# Side-chain chemistry at a minibinder interface with a DUF739 family protein

A binder for this site has to cover exposed aliphatic and aromatic side chains while accommodating the charged residues and backbone groups that lie among them. Burying nonpolar surface is generally favorable, but a polar group that loses its water needs a new partner. The target is a DUF739 family protein from Catenibacterium sp., possibly a single domain of it, and the binder is an 85-residue minibinder.

Target sequence: MNEEISFDYSSLRGKIIEQFGTIKNFSEKWGHSYNTVSRKLNNKVSFSLQDIKETSKLLNIEPDEVPKYFFNLKVYKNKL

Starting binder sequence: EEEEEEIDEEEVDEEFERVARRIGDESEELGEWLRRLKRAVLRVKRRVRRANRRVRRQFRRLLRQLYRELREFADVQVEQARDAQ

Predicted complex (target, then binder):
Amino acid sequence: MNEEISFDYSSLRGKIIEQFGTIKNFSEKWGHSYNTVSRKLNNKVSFSLQDIKETSKLLNIEPDEVPKYFFNLKVYKNKL
Amino acid sequence: EEEEEEIDEEEVDEEFERVARRIGDESEELGEWLRRLKRAVLRVKRRVRRANRRVRRQFRRLLRQLYRELREFADVQVEQARDAQ
Repeated sequence: MNEEISFDYSSLRGKIIEQFGTIKNFSEKWGHSYNTVSRKLNNKVSFSLQDIKETSKLLNIEPDEVPKYFFNLKVYKNKL
Repeated sequence: EEEEEEIDEEEVDEEFERVARRIGDESEELGEWLRRLKRAVLRVKRRVRRANRRVRRQFRRLLRQLYRELREFADVQVEQARDAQ
């Protein structure tokens, strides 16, 4: 039993596309390579607390909404 | 059965507050941001209590990860505030 924790980033991806048009544009504004950002969104590398603070500022995500975008464990979508 | 030991919410709450005060000395806005984040994460814990054991364990791991990251996060924020001058 060693299934890695996977976050559902679909809402975060949607927010990025809405505000920046592409993941590539977002990565440029954040100051990271497209490859790095893509790996985070695909659960290959985690978002750190620093990452969350920086990206929330860029995307105008209020702290109350951070779990919706960054900590969406399958807790509410895969409750079965 | 598995260990369903609850995460020590008091330790998490205290560490968030300690870090929020330290960051707040440099930026009141960032300190408040962290306090609001704490509340949002702990609210998720309330909802997760009714989830299955696997999900509860994953959430407990998330809390421990956040707890471990708080000191380093504070160090980075304070250093960045100084470098911006």

All structures and binding changes described here come from computational prediction, not from experiment. Each step applies script-chosen mutations to the template, meaning the best design so far. Mutations are always in the binder, and target residues are marked as such.

## Helices 2 and 3 across the target face

In the starting model, binder helix 2 runs along target K53, P63, V66 and P67, with the acidic E62 and D64 at its edge. Helix 3 covers target I5, F7, F71, L49 and Q50.

Step 1, L37Y/R57W/L66M, is predicted to diminish binding sharply. On helix 2, L37 rests against target V66, and tyrosine also reaches target L49 and F71. On helix 3, M66 keeps the leucine's contact with target F71, while position 57 stays off the interface. The contacts do not explain the loss, although a tyrosine may be too bulky here.

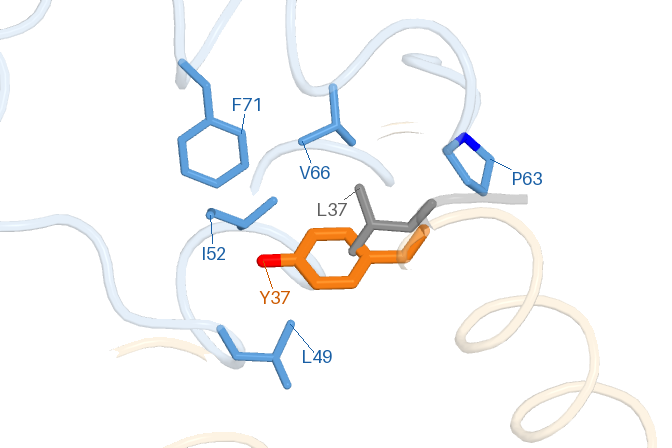
L37Y beside target L49, I52, P63, V66 and F71, with the old side chain in gray, the new one in orange and target residues in blue. Here and below, any dashes link polar atoms that lie close in one sampled model; some don't hold up in repeat predictions, and the text doesn't count them.

In step 2, R36T alone is predicted to diminish binding greatly. R36, on helix 2, forms salt bridges with target E62 and D64 and lies against P63. Threonine touches target P63, D64 and P67 but is short and uncharged. The pose shifts, and binder L37 trades target V66 for F71. The acidic edge appears to need a long, positive partner.

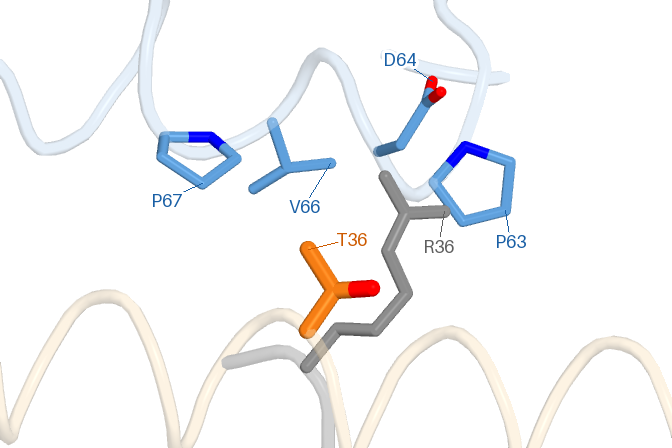
R36T near target P63, D64, V66 and P67, with the old binder overlaid on the new pose.

A large predicted drop in binding follows V41Y/F73R in step 3. The variant cannot be placed reliably, so only the old contacts are informative. V41 on helix 2 grazes target P67 and F71, and F73 on helix 3 spans target L49, Q50 and K53. Arginine could be repelled by that lysine, or tyrosine could crowd the interface.

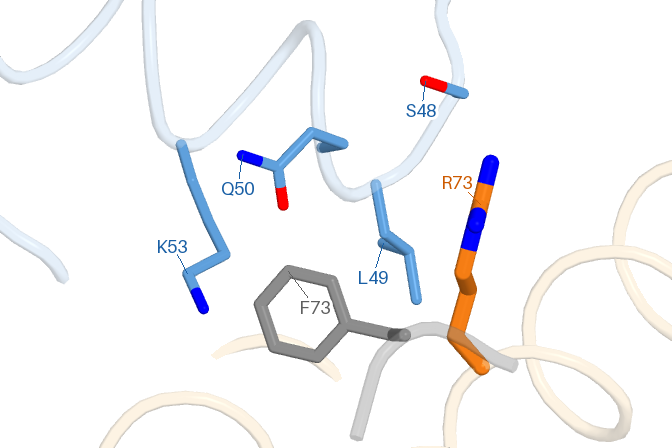
F73R with target S48, L49, Q50 and K53.

Step 4 introduces V44D/L62I/F73E and is predicted to diminish binding severely, with no dependable model of the complex. In the template, V44 on helix 2 meets target P67, and L62 on helix 3 meets target F7 and F71. Placing carboxylates at the nonpolar contacts of positions 44 and 73 plausibly costs more than the change in branching at 62.

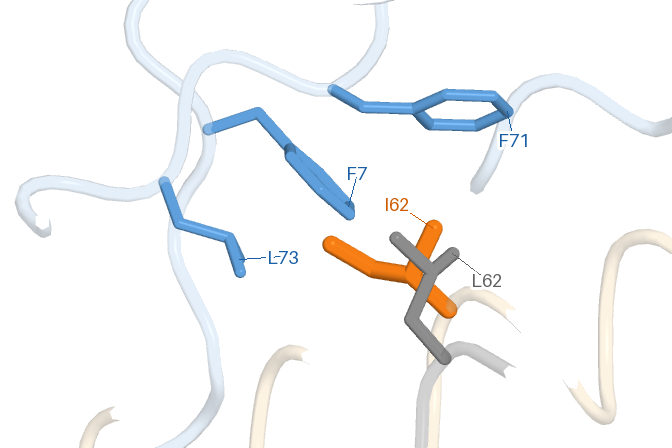
L62I near target F7, F71 and L73, with the variant overlaid on the earlier design's pose.

L62Y/F73E/Q80A, in step 5, is also predicted to diminish binding greatly. The pose shifts, with Y62 still against target F7 and F71 and now hydrogen-bonded to the target F47 backbone. E73 gives up the ring's contacts for a salt bridge with target K53, and position 80 has no stable partner. The new polar bonds may be poor compensation for the lost ring, but no mutation is isolated.

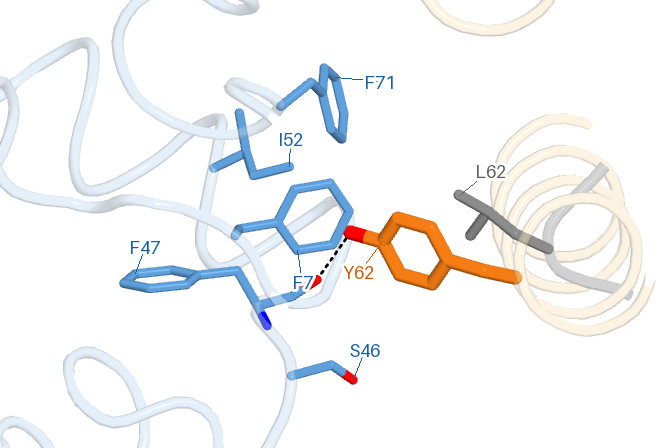
L62Y among target F7, S46, F47, I52 and F71, with the old binder overlaid on the new pose.

## Helix 3 and the target loops

Step 6, V19A/V55A, is predicted to boost binding. Position 19 is on helix 1, away from the target. At position 55 on helix 3, valine touches target V75, whereas alanine meets target Y76 in a shifted pose. The smaller side chain may let the helix settle differently, though a contribution from V19A cannot be excluded. Both mutations enter the template.

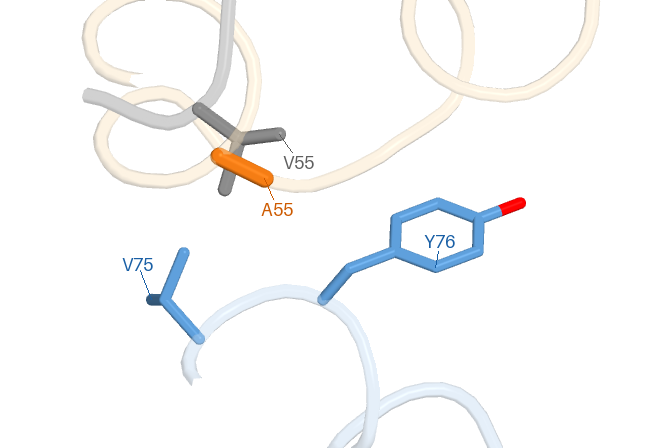
V55A beside target V75 and Y76.

With E69D in step 7, predicted binding is essentially unchanged. E69 on helix 3 lies against target S48, and the shorter aspartate only skims target F47, S48 and L49. Meanwhile, binder L66 gains contact with target L49, and binder Q77 hydrogen-bonds to target Q50. These gains may offset the shorter reach, and the template keeps glutamate.

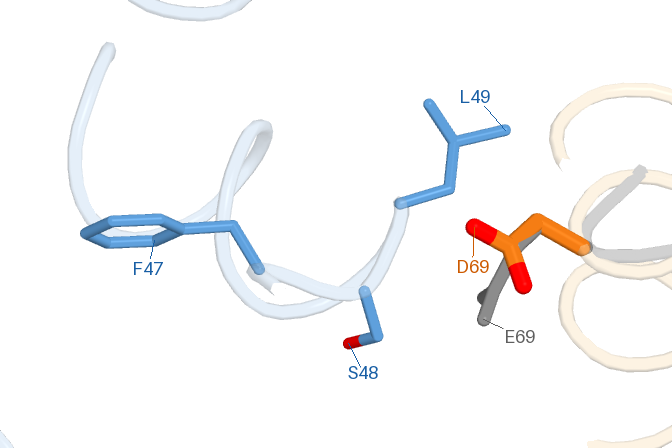
E69D next to target F47, S48 and L49.

R54I/E69H in step 8 is predicted to diminish binding steeply and leaves the binder's placement uncertain. The mutations replace the helix 3 residues that touch target V75 and S48, respectively. Histidine may suit the backbone around target S48 less well than an acid does, but its effect cannot be separated from that of R54I.

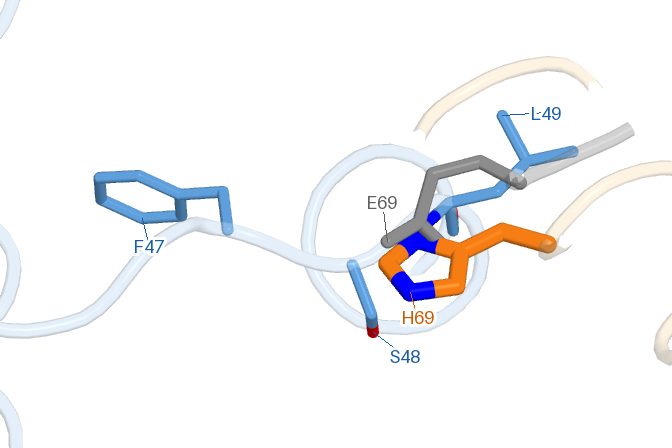
E69H next to target F47, S48 and L49.

Step 9 alters helix 2 with L37V/A40S/R47L, for a large predicted loss of binding. No trustworthy pose emerges. Valine shortens the side chain that reaches target V66, and serine adds a hydroxyl where A40 fits against target D64 and P67. Either could disturb the fit, whereas R47 has no persistent target contact in this template.

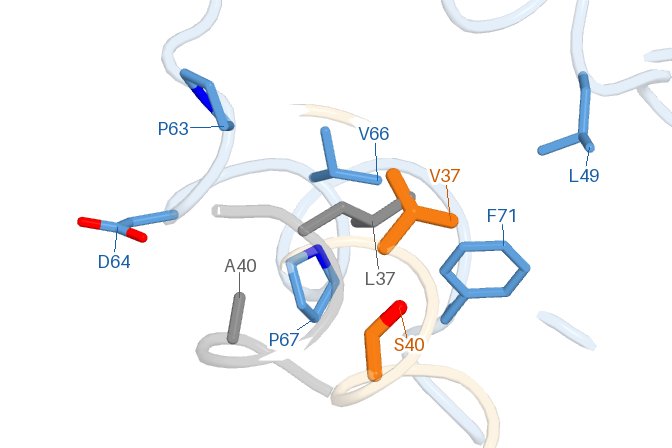
L37V and A40S with target L49, P63, D64, V66, P67 and F71.

In step 10, L62K is predicted to boost binding. Lysine preserves the leucine's contacts with target F7 and F71 and adds a hydrogen bond to the target F47 backbone. Its methylene chain presumably serves as the nonpolar surface while its amine reaches a carbonyl. Binder Q65 also bonds to that backbone, and binder V41 and L66 gain contacts with target F71 and L49, respectively. L62K is carried forward.

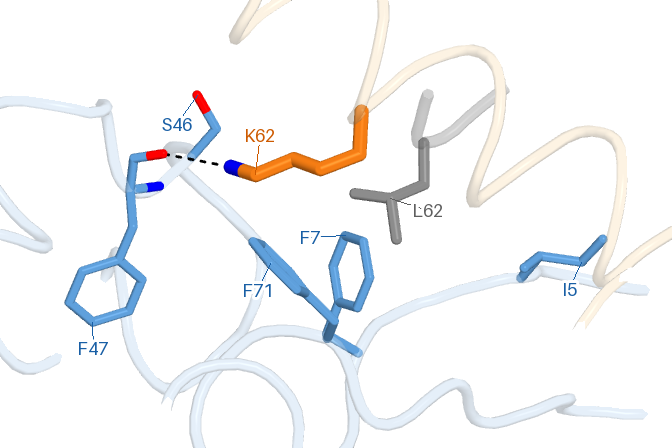
L62K among target I5, F7, S46, F47 and F71.

## Helix 3 from target I5 to K53

Step 11, Q58V/R61Q/F73M, is predicted to diminish binding greatly. Valine at 58 retains contact with target I5 and adds F7, but loses the glutamine's hydrogen bond to the I5 backbone. Position 61 has no lasting partner. M73 reaches only target L49, and binder Q77 loses its hydrogen bonds to target Q50 and K53. Either region could account for the decline.

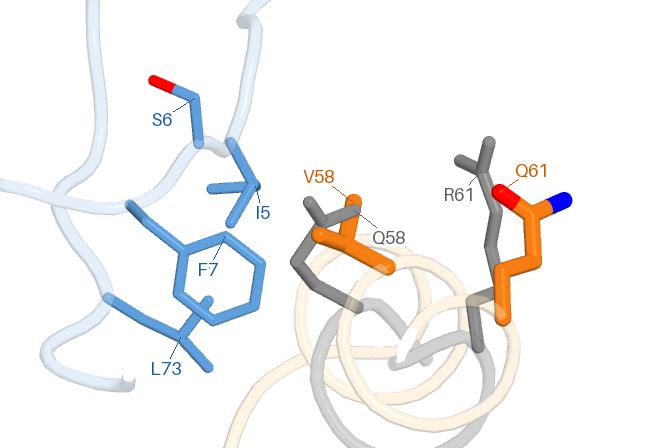
Q58V and R61Q near target I5, S6, F7 and L73.

Predicted binding falls heavily with I7L/F73M/V76E in step 12. Position 7 is in a loop clear of the target, and V76 on helix 3 only brushes target Q50, which glutamate does not engage. M73 again retreats to target L49, and the hydrogen bonds from binder Q65 and Q77 disappear. The recurring pattern points to F73M without isolating it.

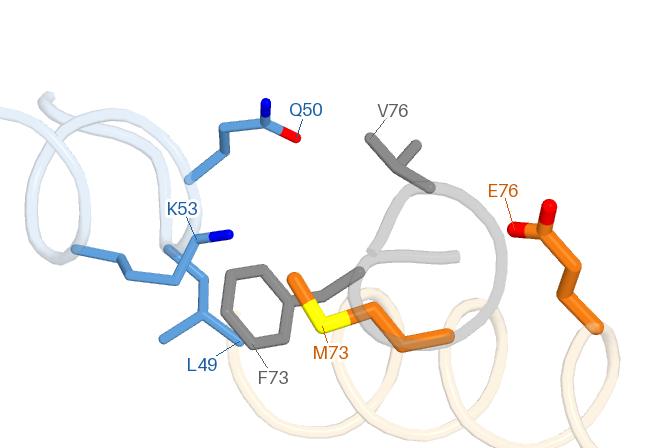
F73M and V76E with target L49, Q50 and K53.

The pair E6V/E69D, in step 13, is predicted to diminish binding markedly. Loop position 6 has no regular contact with the target. D69 keeps the glutamate's contact and backbone hydrogen bond with target L49 but lets go of S48. Since E69D was neutral on an earlier template, this small difference does not readily explain the result.

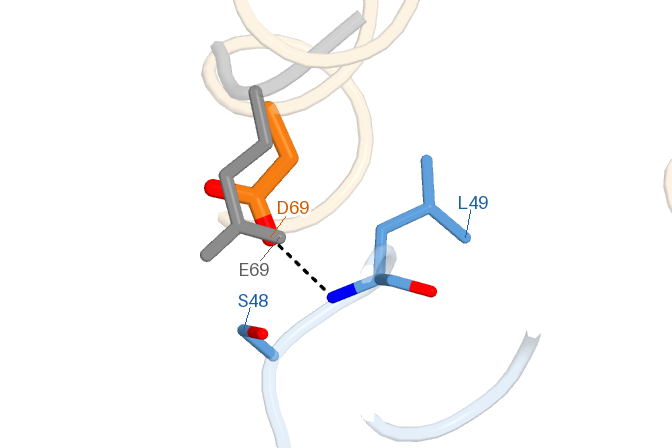
E69D beside target S48 and L49.

Step 14 makes F73M alone, and it is predicted to diminish binding greatly. Methionine touches target L49 and Q50 but not K53. Binder Q65 and Q77 lose their hydrogen bonds, and a new contact between binder W33 and target I52 does not compensate. Hydrophobicity alone thus seems insufficient: the broad, rigid ring probably covers this patch and steadies the helix in a way a flexible chain cannot.

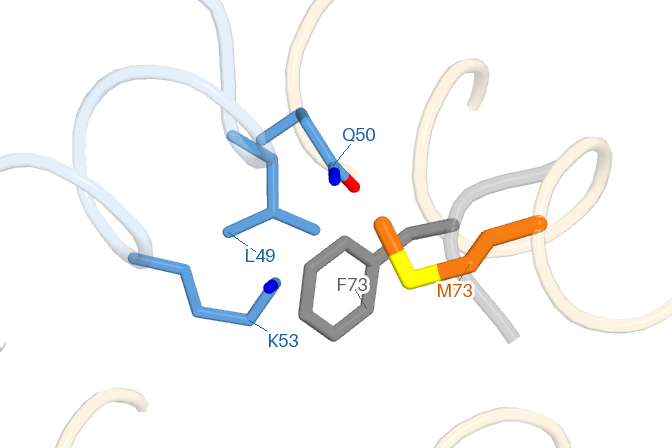
F73M against target L49, Q50 and K53.

## The surface around target F71 and L49

E15A/V44H/R54A, in step 15, is predicted to boost binding. E15 on helix 1 is outside the interface. R54 gives up its contact with target E3, and alanine only skims target V75. H44 maintains the valine's contact with target P67 and adds a hydrogen bond to the target F71 backbone, although binder V41 loses touch with F71. That bond is a plausible source of the gain, but the mutations are not separated, and all three join the template.

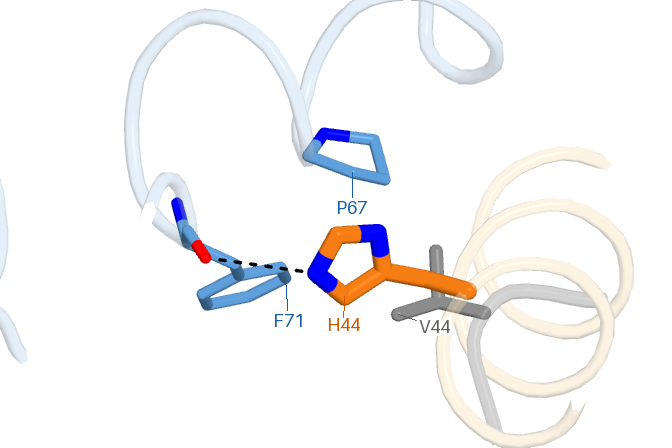
V44H beside target P67 and F71.

Step 16, L37M/A51H/L66Y, is predicted to diminish binding severely. M37 still meets target V66, and loop position 51 remains unengaged. Y66 extends the leucine's contacts with target L49 and F71 to S48 and I52, and hydrogen-bonds to the target F47 backbone. However, binder K62 loses its own bond to that backbone, and binder E69 no longer nestles against target L49. The larger ring may gain its contacts at its neighbors' expense.

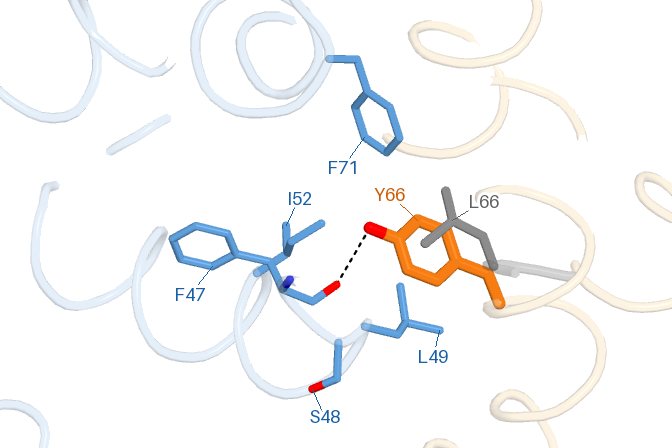
L66Y among target F47, S48, L49, I52 and F71.

On the current template, F73M alone in step 17 is predicted to diminish binding. Methionine holds only target L49, and binder Q77 again loses target Q50 and K53. Binder W33 picks up target L49, while binder Q65 switches from the target F47 backbone to S46. The penalty is milder than in step 14, but the ring still appears preferable.

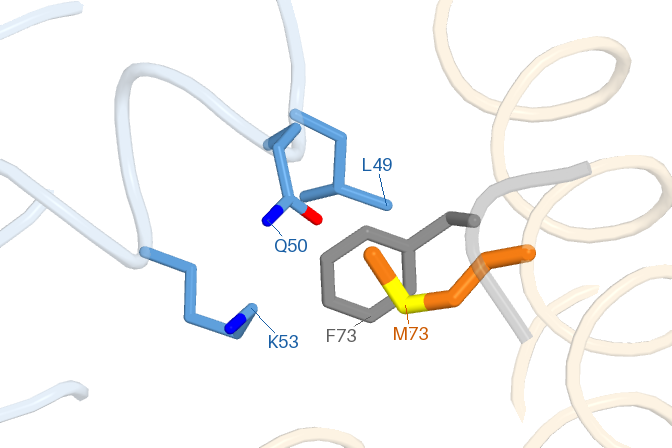
F73M with target L49, Q50 and K53.

Step 18 combines A51S/Q58V/E69D and leaves predicted binding about level. S51 stays off the target. Q58 now makes only glancing contacts, and valine sits more firmly against target I5, F7 and L73, while binder A54 gains target I5. D69 keeps its backbone bond to target L49 but loses S48. Small gains and losses may cancel, and the template is retained.

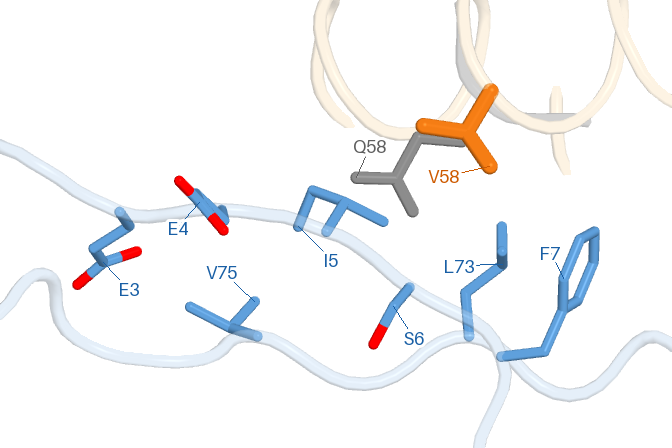
Q58V near target E3, E4, I5, S6, F7, L73 and V75.

N52S/F73M, in step 19, is predicted to diminish binding sharply. Serine in the binder loop loses the asparagine's faint contacts with target V75, Y76 and K77. M73 once more covers only target L49, and binder Q77 loses its hydrogen bonds. New contacts from binder W33 and Q58 do not make up the deficit, which probably owes much to the missing ring.

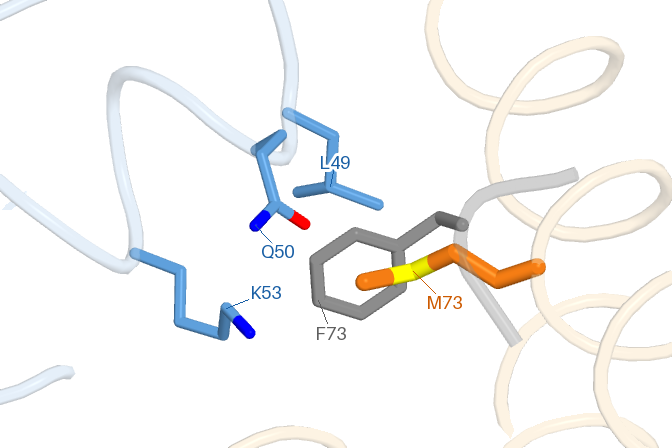
F73M beside target L49, Q50 and K53.

## The complete interface

The best design is the template from step 15, carrying E15A/V19A/V44H/R54A/V55A/L62K. It has a confidently modelled interface and is predicted to bind far better than the starting design.

Final binder sequence: EEEEEEIDEEEVDEAFERAARRIGDESEELGEWLRRLKRAVLRHKRRVRRANRAARRQFRRKLRQLYRELREFADVQVEQARDAQ

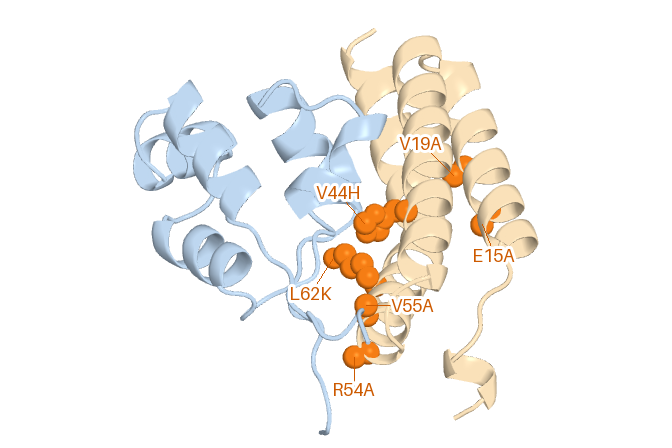
The whole final complex, with the target in pale blue, the binder in pale orange and side chains that differ from the start as orange spheres.

The predictions favor a nonpolar center bordered by well-placed polar groups. The clearest preferences, each supported by a single mutation, are phenylalanine at binder position 73 over target L49, Q50 and K53; arginine at 36 beside target E62 and D64; and lysine at 62, lying along target F7 and F71 and reaching the F47 backbone. Binder L30, W33, L37, A40, V48, F59, L66 and L70 supply further nonpolar contacts, while Q65, E69 and Q77 provide hydrogen bonds. Histidine at 44 and alanine at 55 are favored only as parts of combined changes, and position 69 tolerates aspartate in some settings without benefit.

The predictions argue against replacing the ring at 73 with a flexible or charged side chain, and against a short, neutral residue at 36. Less conclusively, they discourage tyrosine at 37, 41 or 66 and an acid at 44. Added contacts appear most useful when they leave the existing nonpolar fit and neighboring hydrogen bonds intact.